# Fitting a nanobody to a ribonuclease P protein

The target is the protein component of ribonuclease P from Hydrogenibacillus.

Target sequence: MAVERLRKSDDFARVIENGRSVADGRLVLYYLRRDDGGPVRIGFSVGKKVGKAVVRNYYKRVLREIARKIADRFPPGVDVVVIARPSIRGSDFWAVDASFRRLAVRARLAEAAALFPPPGGPDG

Starting nanobody: QVQLQESGGGLVQAGGSLRLSCAASGRTSSIEAMGWFRQAPGKEREFVATVLLDNGIIVYADFVKGRFTLSRDNAKNMVYLQMNSLKPEDTAVYYCGAAKSILSPTRAENYDYWGQGTQVTVSS

Residues are numbered sequentially along each chain, without an antibody numbering scheme. All structures and binding outcomes here are computed, not measured.

The binder's CDR2 lays I57 and V59 against a target helix carrying F12, A13, I16 and E17, while its D54 and N55 meet the stretch from S45 to K49. In CDR3, I102 and L103 rest on the target's strands, with P105 and T106 against that helix. Each candidate is built from and compared with the reference, the best design so far.

## 1. D54N

How does D54N, in CDR2, fare against the reference?

Prediction: It fares about equally.

Like aspartate, asparagine lies against the target's G47 and K49 and hydrogen bonds to the backbone of K48 and K49. The negative charge therefore seems dispensable, despite the nearby lysines. The reference stays.

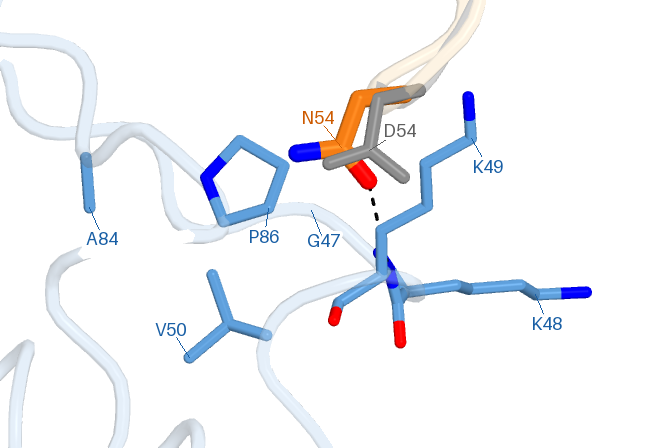
D54N near target G47, K48 and K49, with the old side chain gray, the new one orange and target residues blue. Here and below, any dashes link polar atoms that lie close in one sampled model; the text counts only contacts that most of the models share.

## 2. L52A/I58L

Should L52A/I58L, both in CDR2, bind worse than the reference?

Prediction: Yes, far worse.

L52 only grazes the target's I16 and I83, and I58 its A13. The candidate cannot be placed on the target with confidence, so there are no new contacts to compare. These residues may support the loop's shape, but their effects cannot be separated. The pair is dropped.

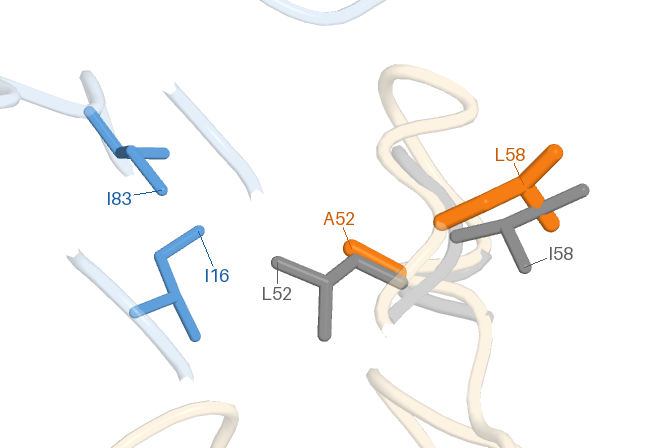
L52A/I58L with target I16 and I83.

## 3. L103H

Does L103H, in CDR3, weaken or strengthen the association?

Prediction: It strengthens it greatly.

Leucine rests against S21 and A23 on a target strand. Histidine stays against S21 and also hydrogen bonds to it, while the binder's D54 gains contact with K48. A polar ring plausibly suits the serine better than a hydrocarbon does. This candidate becomes the reference.

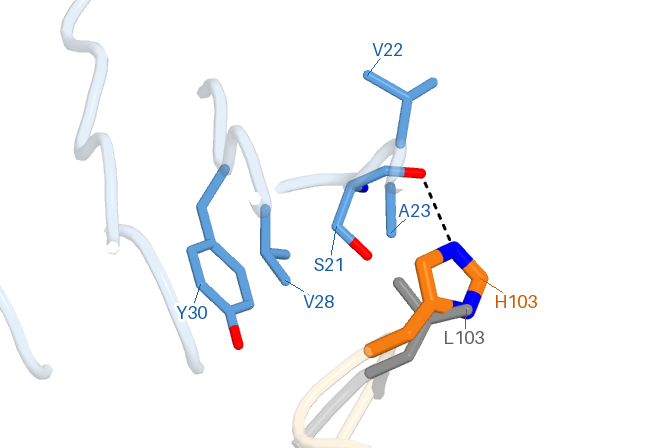
L103H beside target S21, V22 and A23.

## 4. S29Y/H103F

After S29Y in CDR1 and H103F in CDR3, is binding more or less avid?

Prediction: Much less avid, it seems.

Y29 keeps the backbone hydrogen bond to the target's K49. F103 touches S21 and V22, but its ring cannot reproduce histidine's hydrogen bond to S21. That loss is a likely contributor, though the tyrosine may share responsibility. Neither is kept.

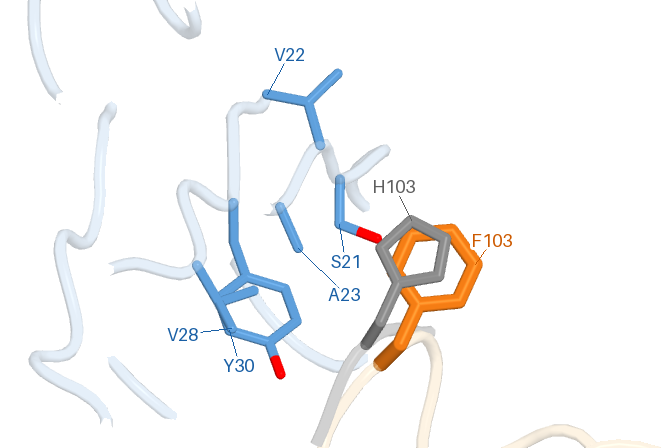
H103F beside target S21, V22 and A23.

## 5. I102V/H103N

How does the CDR3 pair I102V/H103N compare with the reference?

Prediction: It fares far worse.

N103 still hydrogen bonds to the target's S21, but leans on A23. V102 keeps its backbone bond to Y30 while losing contact with V28 and I83. Elsewhere, the binder's D54 loosens its hold on K48. Preserving the bond to S21 is evidently not enough in this combination, which is set aside.

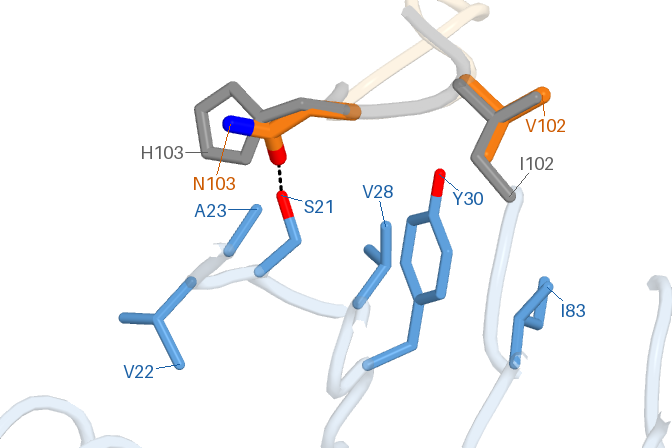
I102V/H103N among target S21, A23, V28, Y30 and I83.

## 6. I102V

Should I102V alone bind worse than the reference?

Prediction: Yes, by a wide margin.

Valine, one carbon shorter, retains the target's V28 and the backbone bond to Y30 but no longer reaches I83. Filling this hydrophobic space appears important. The replacement could account for the previous outcome by itself, leaving the effect of H103N unknown. I102 stays.

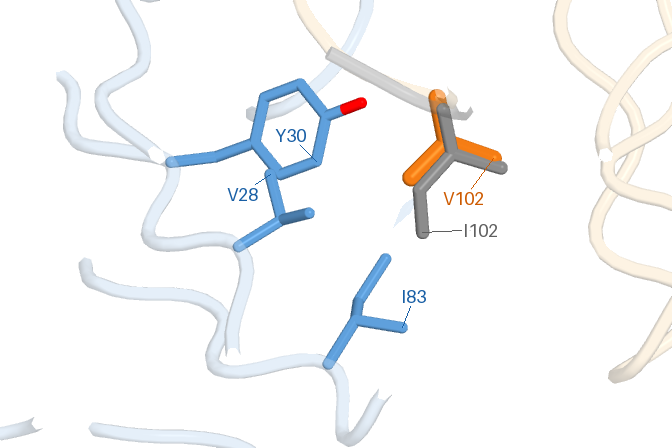
I102V with target V28, Y30 and I83.

## 7. P105V

Does P105V, in CDR3, weaken or strengthen the association?

Prediction: It strengthens it.

Proline touches the target's I16. Valine gives that up, but backbone hydrogen bonds to Y30 appear from both V105 and neighbouring S104. Proline lacks a backbone NH and restricts loop shape, so removing it may let CDR3 settle against the strand. The new reference carries L103H/P105V.

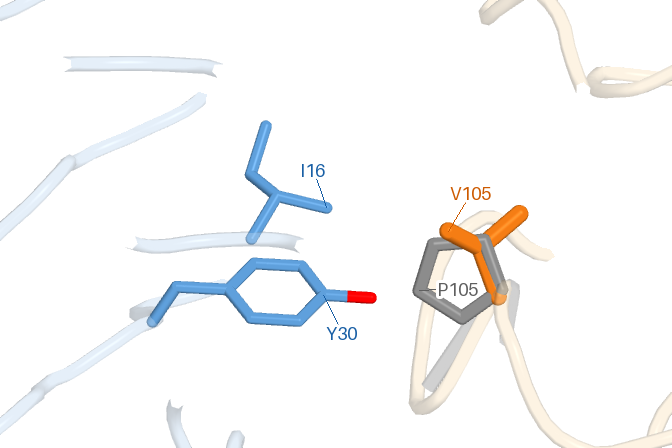
P105V with target I16 and Y30.

## 8. D54L

After D54L, does the binder hold the target more or less avidly?

Prediction: Less avidly, it seems.

Leucine touches the target's P86 but abandons G47, K48 and K49, including the hydrogen bonds. Since asparagine is tolerated here, the likely problem is losing a polar group that can engage the target's backbone. D54 is retained.

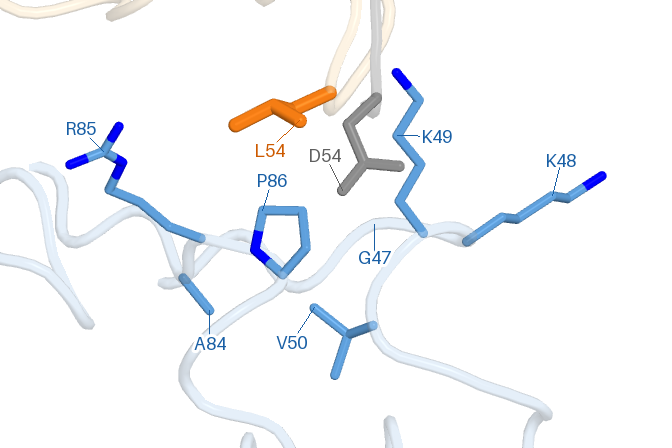
D54L with target G47, K48, K49 and P86.

## 9. H103L

How does H103L, restoring the original residue, fare against the reference?

Prediction: It fares worse.

In this reference, histidine lies along the target's S21, V22 and A23. Leucine covers S21 and V22 but loses A23 and the hydrogen bond to S21. Histidine's advantage thus persists alongside V105, and it stays.

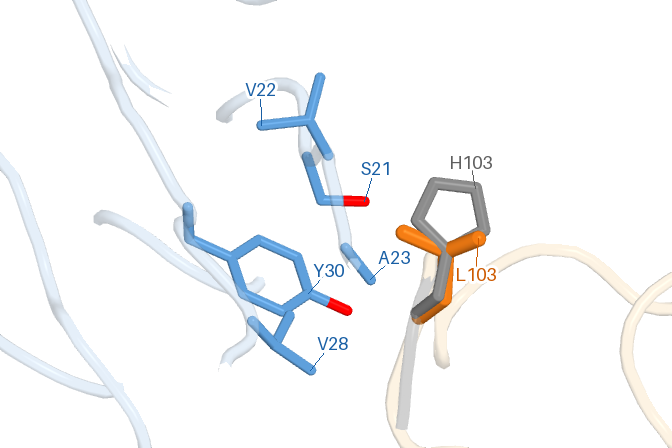
H103L beside target S21, V22 and A23.

## 10. E32Y

Should E32Y, in CDR1, bind worse than the reference?

Prediction: Yes, much worse.

In the reference, E32 forms a salt bridge with R85 in a target loop. Tyrosine exchanges it for contact with K49 and P86, and the binder's S104 loses a backbone bond to S21. The aromatic ring seems a poor substitute for the charge pair, so E32 stays.

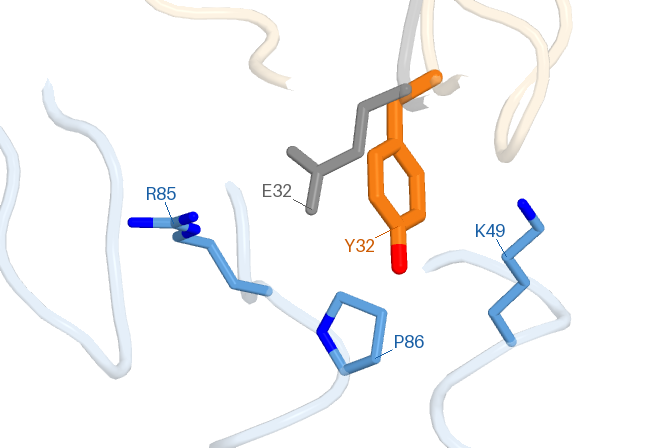
E32Y with target K49, R85 and P86.

## 11. H103Y

Does H103Y weaken or strengthen the association?

Prediction: It weakens it.

Tyrosine covers the target's S21, V22 and A23 just as histidine does, yet makes no hydrogen bond to S21. Its hydroxyl probably sits too far out. This points to the bond, beyond simple coverage, as histidine's advantage. The reference is unchanged.

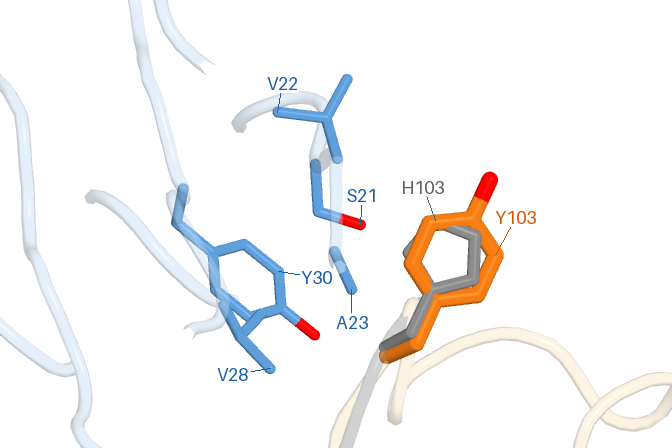
H103Y beside target S21, V22 and A23.

## 12. S104L

After S104L, in CDR3, is binding more or less avid?

Prediction: Apparently neither; it looks unchanged.

Leucine preserves the backbone hydrogen bonds to the target's S21 and Y30 and adds contact with R20, to no evident benefit. This position seems to work mainly through its backbone. The replacement is not carried forward.

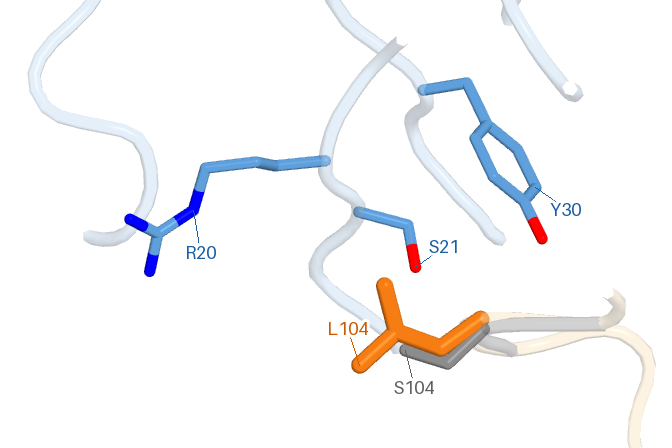
S104L with target R20, S21 and Y30.

## 13. D54E/N55D

How does the CDR2 pair D54E/N55D compare with the reference?

Prediction: It fares worse.

D55 keeps the hydrogen bond to the target's S45. The longer E54 forms a salt bridge with K49 but loses contact with G47 and the bonds to the backbone of K48 and K49. That may be a poor trade, although the added charge at 55 could also matter. Both are dropped.

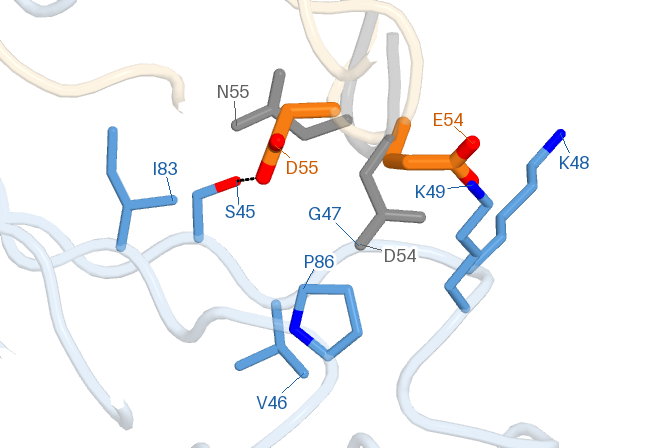
D54E/N55D with target S45, G47, K48 and K49.

## 14. I102M/S104R

Should I102M/S104R, both in CDR3, bind worse than the reference?

Prediction: No, it should bind better.

Methionine leaves the target's V28 but keeps I83 and the backbone bond to Y30, and extends to R85. R104 makes the same backbone bonds as serine. Methionine's flexible reach is an appealing explanation, but neither replacement is tested alone. Both enter the reference.

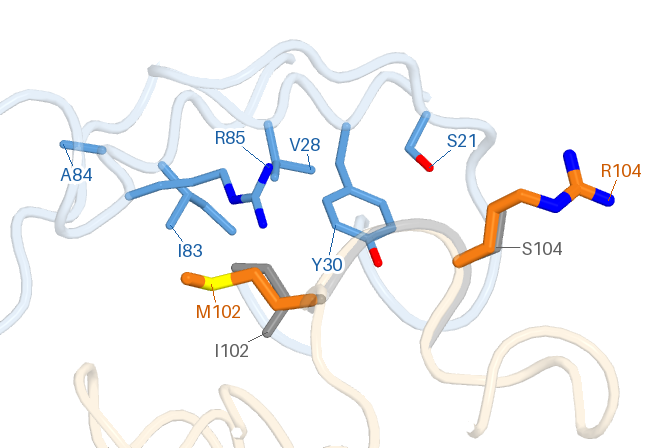
I102M/S104R with target S21, V28, Y30, I83 and R85.

## 15. S29M

Does S29M, in CDR1, weaken or strengthen the association?

Prediction: It does neither.

Serine and methionine both hydrogen bond to the target's K49 through the binder's backbone, which probably explains why the side chain makes little difference. S29 stays.

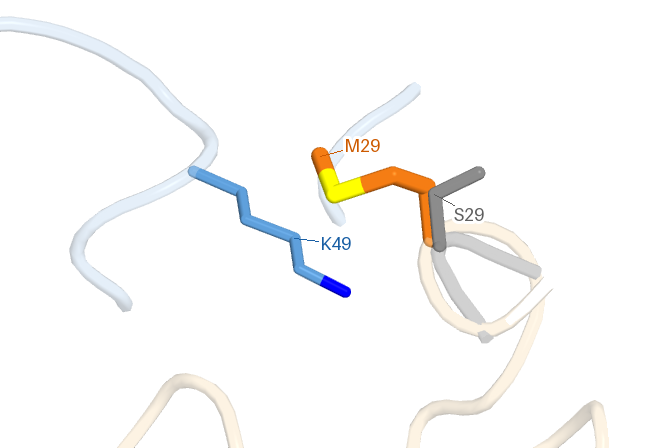
S29M beside target K49.

## The resulting design

The best design carries I102M/L103H/S104R/P105V, all in CDR3. It is predicted to bind far better than the start, with a confidently modelled interface.

Final sequence: QVQLQESGGGLVQAGGSLRLSCAASGRTSSIEAMGWFRQAPGKEREFVATVLLDNGIIVYADFVKGRFTLSRDNAKNMVYLQMNSLKPEDTAVYYCGAAKSMHRVTRAENYDYWGQGTQVTVSS

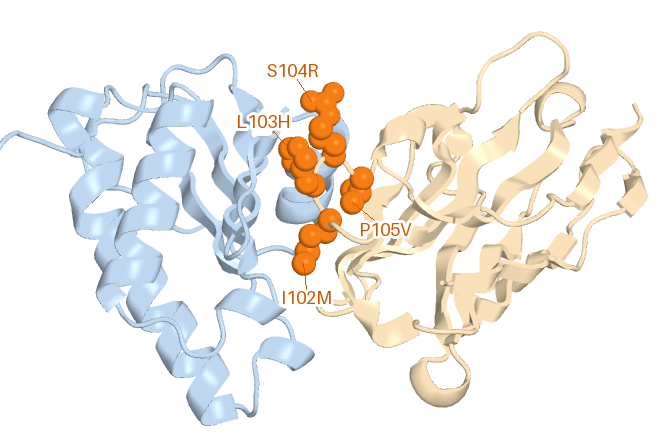
The final complex, with the target pale blue, the binder pale orange and side chains that differ from the start as orange spheres.

## What this target wants

The predictions favor a CDR3 fitted closely to the target's strands. Binder position 102 does best with a hydrophobic side chain long enough to reach I83, and 103 with histidine hydrogen bonded to S21. Valine is preferred to proline at 105, where the backbone can then engage Y30. Position 104, like 29 in CDR1, binds through its backbone and accepts some variation.

Beyond CDR3, they favor glutamate at 32 opposite the target's R85, and a short polar residue, aspartate or asparagine, at 54 against the backbone of K48 and K49. The binder's I57 and V59 cover the helix around I16 in both the starting and final models, though neither is varied.

They argue against valine at 102, leucine or tyrosine at 103, leucine at 54 and tyrosine at 32. The pairs L52A/I58L, S29Y/H103F and D54E/N55D are also best avoided, although the share of each replacement remains unresolved.